Student: The target is a DUF551 domain-containing protein from Haemophilus parahaemolyticus: MSNWIKCSERLPEVIGEFNMSHSILLYGQEDVFEPFCIFIGYMIEGNRFYSDNGECENITHWQPLPEPPREK

The starting binder is a nanobody: QVQLVESGGGLVQAGDSLTLSCAASGRTSSIRGMGWFRQHPGKEREFVASINWRFGVTYYADSVKGRFTISRDDVKNMVYLQMNSLKPEDTAVYYCAALARDSSDPSGRLYPYWGQGTQVTVSS

Computed backbone of the complex, before any changes:
């Protein structure tokens, strides 16, 4: 079960005054030519989202990363 | 995990320039951002400037915007603060800080790491 948060309703929290969030799950486009999909990224300077490939486009939702799997 | 050492502080006169340096060591591949903070006598530490490590995106406190420049050398794991047009109110202990992952926390959460600080004194 996922708990997606609309960016229009609440943005990710930045870490103190570092102007950067923790790593989070994003829903949107890594590039204007890419389909909407889920990927890992972060937010800086308020509404600007990044992945390992650079600034992202049309990020509409986010959620915290899940906890690691339990080993049993 | 990450150790930070500042250098370049000193005594200067108003209007002078000064460059601070910060060297990072340890698990430097885990660094996601670095910045500078300062603490005036008797006050809490305040933000000065930050730089996103991967893409070099910078951010500045309003009080230093236009006068200070943060930059990096990611080969040497160094961050610099060029301080121009220094004023007596810039007098503070300047701390280098890094946001990095900690190997003891598999969640991927970022943690702040701090240097010991370097004194900058600006006389009129």
């Amino acid at each position: 079960m996922s708990n997606w948060i609309k960016c229009s309703e609440r943005l990710p929290e930045v870490i103190g005054e570092f102007n950067m969030s923790h790593s989070i799950l994003l829903y949107g486009q890594e590039d204007v030519f890419e389909p909407f999909c889920i990927f890992i990224g972060y937010m800086i300077e308020g509404n600007r989202f990044y992945s390992d490939n650079g600034e992202c486009e049309n990020i509409t939702h986010w959620q915290p990363l899940p906890e690691p799997p339990r080993e049993k | 995990q990450v150790q930070l050492v500042e250098s370049g502080g000193g005594l200067v006169q108003a209007g002078d320039s000064l460059t601070l340096s910060c060297a990072a060591s340890g698990r430097t591949s885990s660094i996601r951002g670095m910045g500078w903070f300062r603490q005036h006598p008797g006050k809490e530490r305040e933000f000065v400037a930050s730089i996103n490590w991967r893409f070099g995106v910078t951010y500045y406190a309003d009080s230093v915007k236009g006068r200070f420049t943060i930059s990096r050398d990611d080969v040497k794991n160094m961050v610099y603060l060029q301080m121009n047009s220094l004023k007596p109110e810039d007098t503070a202990v300047y701390y280098c800080a890094a946001l990095a992952r900690d190997s003891s926390d598999p969640s991927g959460r970022l943690y702040p790491y701090w240097g010991q600080g370097t004194q900058v004194t600006v006389s009129s």

Where is the site?

Tutor: It includes the target's loop from Ile15 to His22, strand residues Tyr42, Ile44 and Tyr50, and loop residues Glu45, Ser51 to Gly54, and Pro68. Nanobody numbering is sequential. Every structure here, and every gain, loss or tie, is a computed estimate rather than a measurement.

Student: What does the first trial, P112E in CDR3, do?

Tutor: Pro112 has no contacts to assign, since the starting design cannot be placed reliably on the target. The predicted effect is positive, and the replacement is kept. Glu112 lies against the target's Phe18. No salt bridge appears, so relieving proline's backbone constraint may matter more than adding charge.

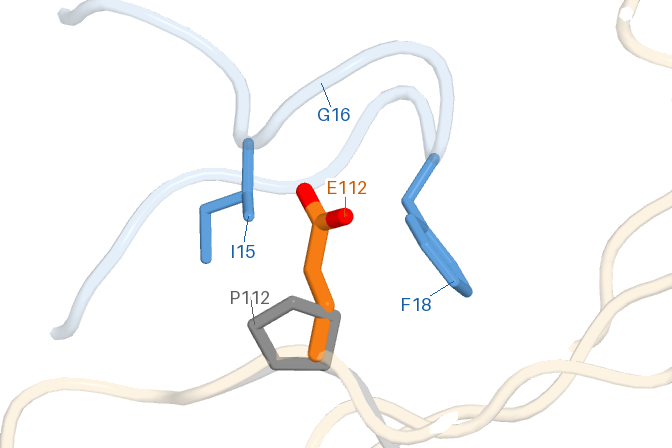
P112E near the target's Ile15, Gly16 and Phe18, with the old side chain gray, the new one orange and target residues blue. In every panel, a dashed line is a polar contact in that particular model; the discussion ignores those that don't recur across predictions.

Student: What about N52L in CDR2?

Tutor: Asn52 hydrogen-bonds to the target's Tyr42 and touches Ile44. Predicted binding is improved, so this becomes the best design so far. Leu52 nestles among the target's Met20, Tyr42, Ile44 and Tyr50, a largely hydrophobic patch that probably rewards nonpolar contact more than a hydrogen bond.

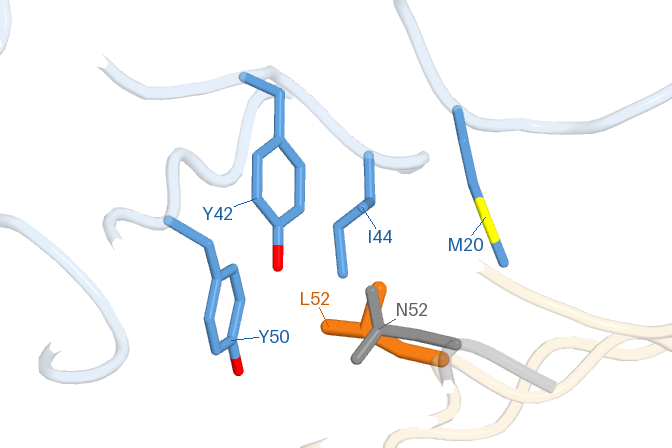
N52L with the target's Met20, Tyr42, Ile44 and Tyr50.

Student: And G33E in CDR1?

Tutor: Gly33 only grazes the target's Phe18 and Met20. The modelled interaction gets much weaker, and Gly33 stays. The variant has no reliable placement, so no contacts explain the loss.

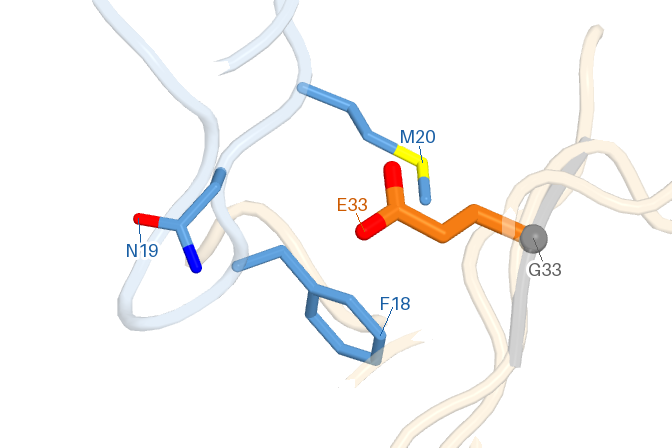
G33E laid onto the earlier design's pose, beside the target's Phe18, Asn19 and Met20.

Student: How does S50L in CDR2 fare?

Tutor: Ser50 sits at the edge of contact with the target's Asn19 and Met20. The predicted effect is strongly negative, leaving no dependable binding arrangement. Leucine may be too bulky this close to the target loop.

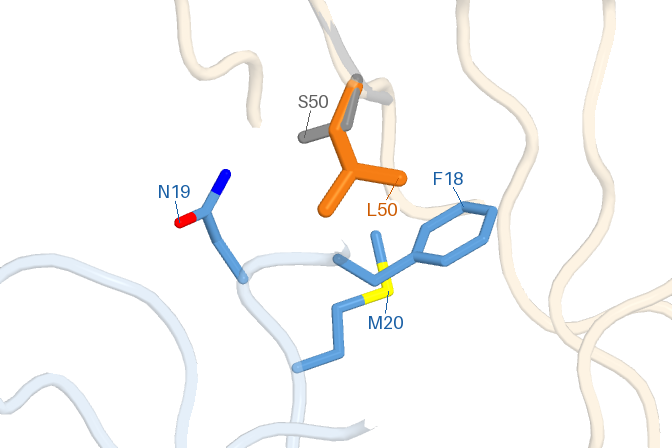
S50L laid onto the earlier design's pose, beside the target's Phe18, Asn19 and Met20.

Student: What happens with E112P?

Tutor: Glu112 now rests against the target's Ile15 and Phe18. With proline back, predicted binding is greatly reduced and the placement becomes uncertain again. Leu52 apparently cannot compensate, so Glu112 stays.

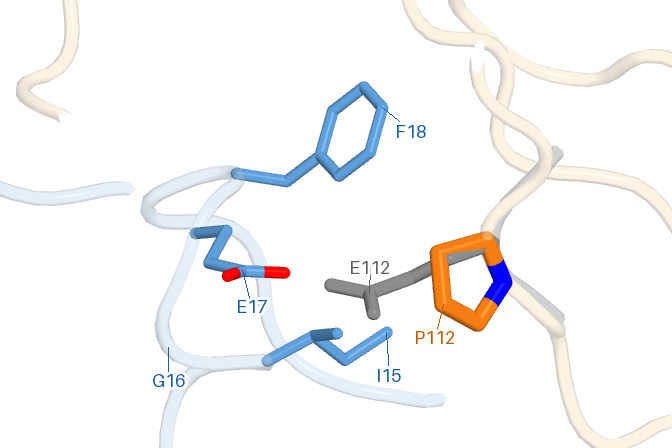
E112P with the target's Ile15, Gly16, Glu17 and Phe18.

Student: And next door, Y111T?

Tutor: Tyr111 makes no consistent contact with the target. The modelled interaction gets stronger, and the replacement is carried forward. Thr111 makes none either, so contacts don't explain the gain; an effect on the shape of CDR3 is one possibility.

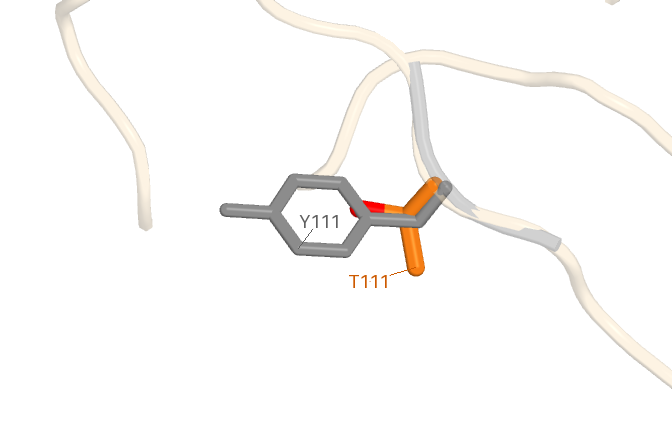
Y111T, with no target residue close enough to draw.

Student: The best design so far carries P112E+N52L+Y111T. What does L52D do to it?

Tutor: Leu52 touches the target's Met20, Tyr42, Ile44 and Tyr50. The predicted effect is negative. Asp52 hydrogen-bonds to Tyr42 and still reaches Ile44, but loses Met20 and Tyr50. A short, charged side chain is probably a poor match for this greasy surface.

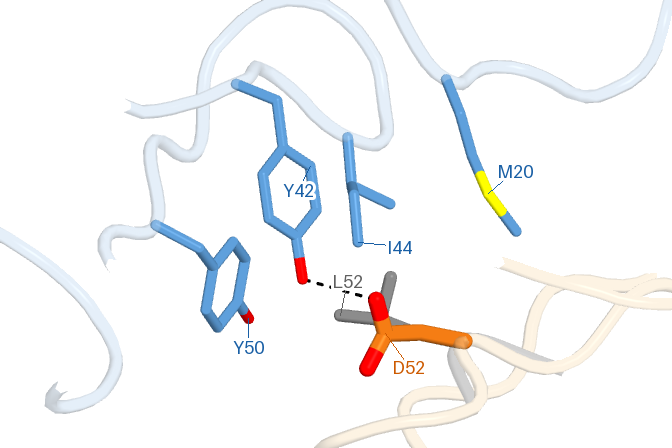
L52D with the target's Met20, Tyr42, Ile44 and Tyr50.

Student: And L52Y?

Tutor: Starting from the same leucine contacts, the modelled interaction gets far weaker. Tyr52 keeps Met20 and Ile44 and hydrogen-bonds to the backbone of the target's Phe18, but loses Tyr42 and Tyr50. The binder's Arg32 also lets go of the target's Ser23 and Tyr42. The large ring may force the interface to shift, and Leu52 stays.

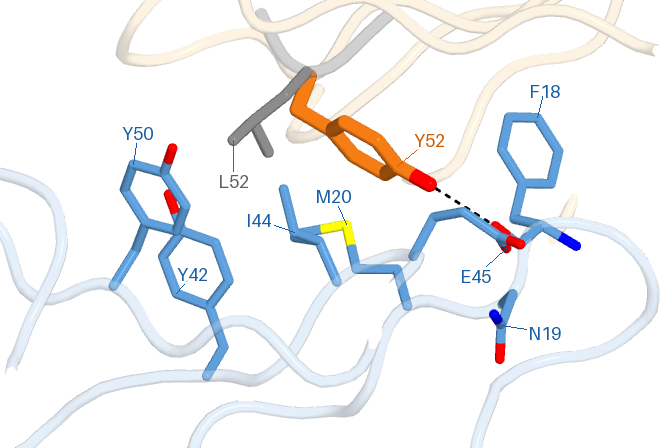
L52Y amid target residues including Phe18, Met20, Tyr42, Ile44 and Tyr50.

Student: What about A97L in CDR3?

Tutor: Ala97 lies against the target's Phe18. Predicted binding is sharply reduced, and no trustworthy placement emerges. A plausible reading is that leucine fills space the Phe18 ring needs.

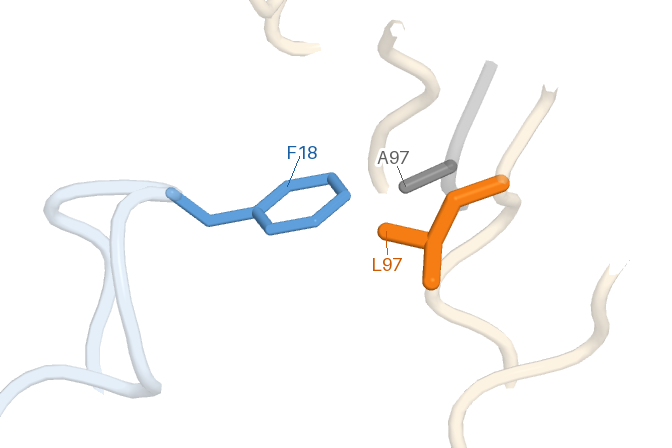
A97L beside the target's Phe18.

Student: What comes of L110Y?

Tutor: Leu110 touches the target's Ile15 and His22, and its backbone hydrogen-bonds to His22. Predicted binding is essentially unchanged, so leucine remains. Tyr110 preserves those contacts while others nearby reshuffle. A backbone bond needs no particular side chain, which may explain the tolerance.

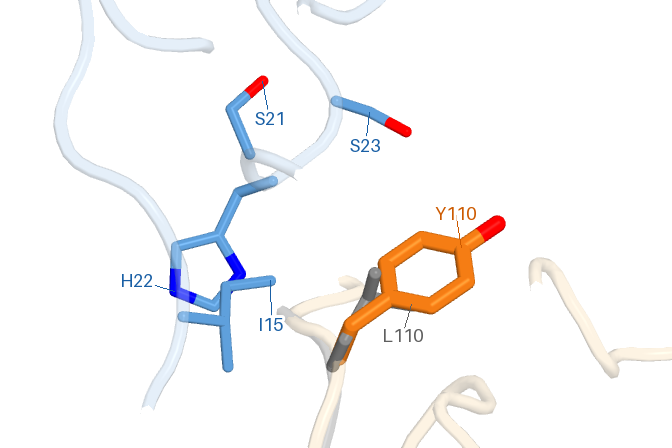
L110Y with the target's Ile15, Ser21, His22 and Ser23.

Student: The next trial is G33E, now with Thr111 present. What happens?

Tutor: Gly33 still only brushes the target's Phe18 and Met20. The predicted effect is positive, and Glu33 joins the best design so far. It rests against Phe18 and Asn19, and hydrogen-bonds to the Asn19 side chain and the backbone of Asn19 and Met20. The binder's Tyr59 also gains a bond to the backbone of the target's Glu45, though Arg32 loses its contacts with Ser23 and Tyr42.

Glutamate probably anchors the target loop by accepting hydrogen bonds. Only Y111T separates this from the earlier G33E trial, so a replacement's predicted effect can depend on a residue with no steady target contact.

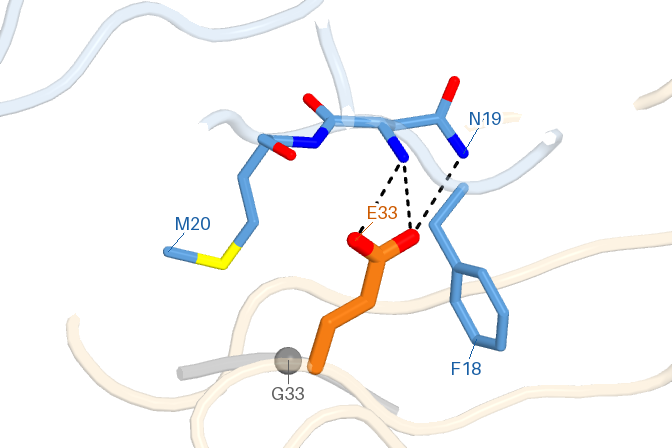
G33E with the target's Phe18, Asn19 and Met20.

Student: How about S107T in CDR3?

Tutor: Ser107 skims the target's Pro68. The predicted effect is neutral, and serine stays. Thr107 is just as peripheral, so its extra methyl group seems to find little to touch.

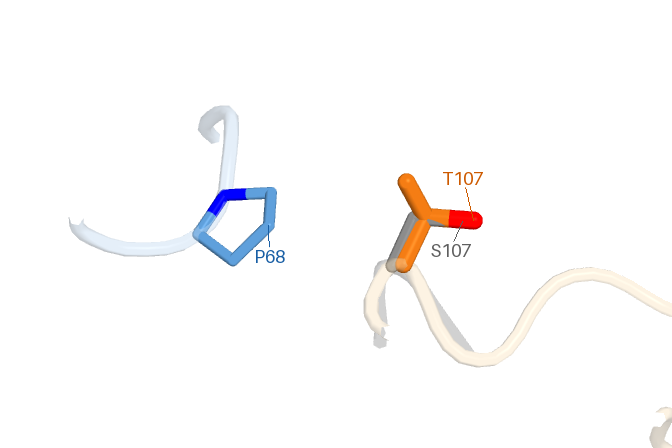
S107T near the target's Pro68.

Student: And S103E, in the same loop?

Tutor: Ser103 has no lasting contact with the target. The modelled interaction stays about the same, so the replacement is not kept. Glu103 finds no steady partner either, presumably leaving its charge in solvent.

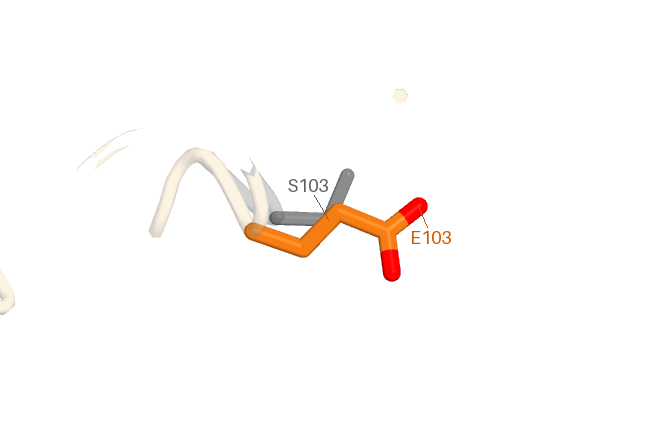
S103E, with no target residue near enough to show.

Student: What does Y59N in CDR2 do?

Tutor: Tyr59 leans on the target's Asn19 and Glu45 and hydrogen-bonds to the Glu45 backbone. Predicted binding is reduced. Asn59 retains only a contact with Glu45, and the binder's Glu33 loses its hold on Asn19. The tyrosine ring likely spans these target residues and helps position Asn19 for Glu33.

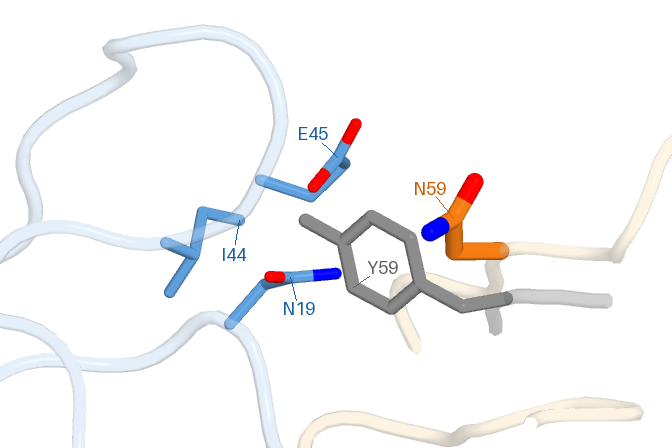
Y59N with the target's Asn19, Ile44 and Glu45.

Student: And A97G?

Tutor: Ala97 still contacts the target's Phe18. Predicted binding is about unchanged, and alanine is retained. Gly97 hardly reaches the ring. Taken with A97L, this suggests that leaving room matters more than the methyl contact.

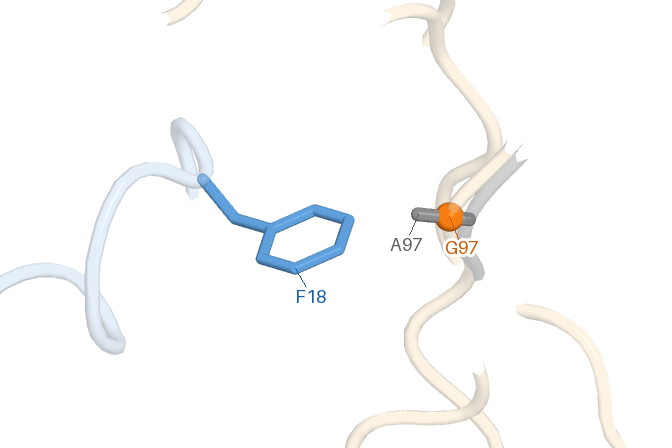
A97G beside the target's Phe18.

Student: What happens with E33S?

Tutor: Glu33 touches the target's Phe18 and hydrogen-bonds to Asn19 and Met20. The predicted effect is strongly negative. Ser33 merely grazes Met20, and added contacts from the binder's Leu52 and Val57 to the target's Tyr50 do not compensate. Serine is probably too short to reproduce glutamate's bonds.

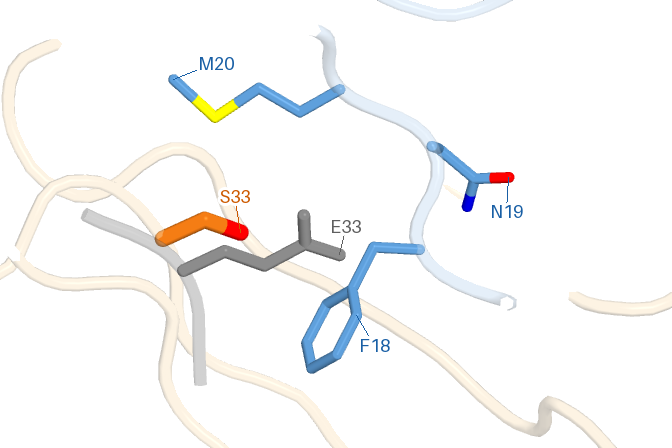
E33S with the target's Phe18, Asn19 and Met20.

Student: And L52N, with Glu33 in place?

Tutor: In this design Leu52 contacts the target's Met20 and Ile44. The modelled interaction gets much weaker. Asn52 recovers the hydrogen bond to Tyr42 but gives up both nonpolar contacts, and Glu33 loses Asn19. Leucine may therefore also support the neighboring polar bonds.

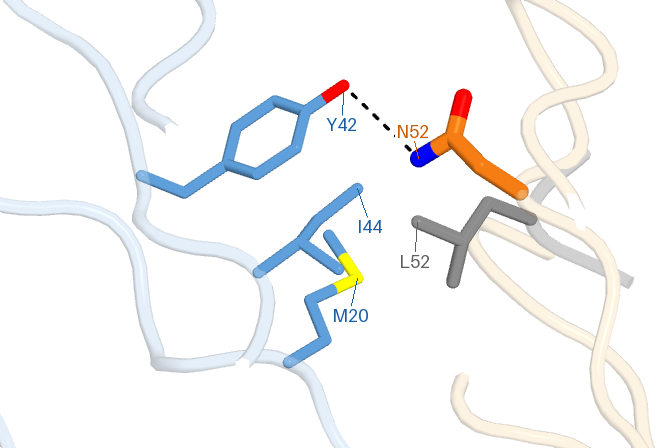
L52N with the target's Met20, Tyr42 and Ile44.

Student: What about A98Q in CDR3?

Tutor: Ala98 is just within reach of the target's Phe18. Predicted binding is reduced. Gln98 gets no firmer contact, while the binder's Glu33 loses its bond to the Met20 backbone and Val57 leaves the target's Ile44. The longer side chain may disturb the fit indirectly.

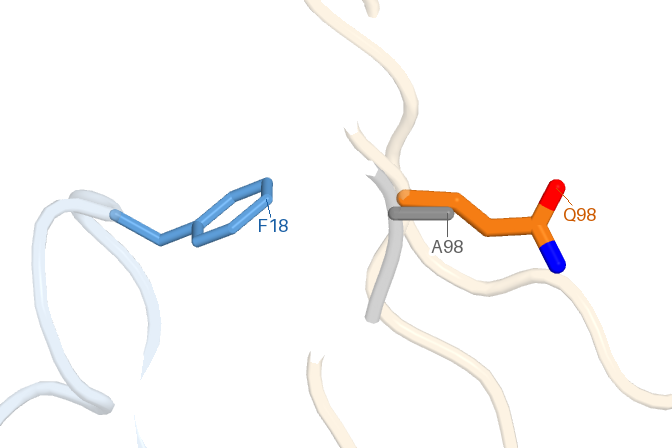
A98Q near the target's Phe18.

Student: And L52A?

Tutor: Leu52 again starts against the target's Met20 and Ile44. The predicted effect is negative, and large. Ala52 scarcely reaches either, and the binder's Leu99 and Leu110 also lose Met20. Being nonpolar seems insufficient without the size to fill the space.

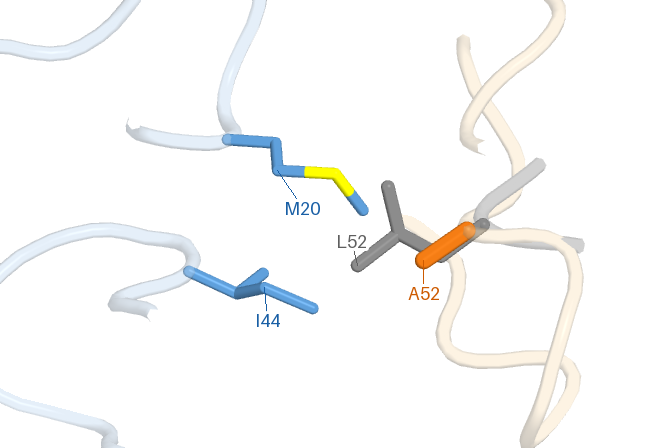
L52A with the target's Met20 and Ile44.

Student: Which design is best overall?

Tutor: The one carrying G33E+N52L+Y111T+P112E: QVQLVESGGGLVQAGDSLTLSCAASGRTSSIREMGWFRQHPGKEREFVASILWRFGVTYYADSVKGRFTISRDDVKNMVYLQMNSLKPEDTAVYYCAALARDSSDPSGRLTEYWGQGTQVTVSS

Its predicted binding is greatly improved over the start, although the modelled interface is only moderately certain.

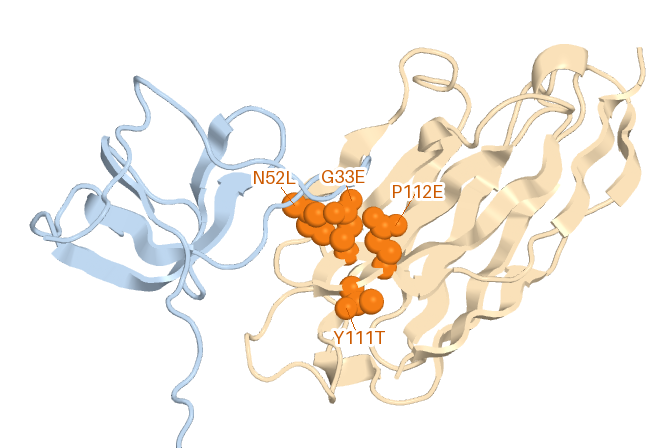
The final complex, with the target pale blue, the binder pale orange and side chains that differ from the start as orange spheres.

Student: So what does this target want from a binder?

Tutor: The predictions favor a close fit around its Phe18, Asn19 and Met20. The binder's Phe37, Ala97, Leu99, Glu112 and Trp114 surround Phe18, while Glu33, Ser50 and Tyr59 engage Asn19. Leu52 joins the target's Met20 to Ile44. On the flanks, the binder's Phe55 covers the target's Tyr50 and Asp52 to Gly54, and Arg109 and Leu110 hold His22.

Among the binder residues tried, the predictions favor a medium-sized aliphatic side chain at 52, a long hydrogen-bond acceptor at 33 provided Thr111 is present, tyrosine at 59, glutamate at 112, and small residues at 50, 97 and 98. Positions 103, 107 and 110 tolerate the replacements tested. They disfavor proline at 112, added bulk at 50, 97 or 98, shortening Glu33 or Tyr59, and a polar, tiny or bulky aromatic residue at 52.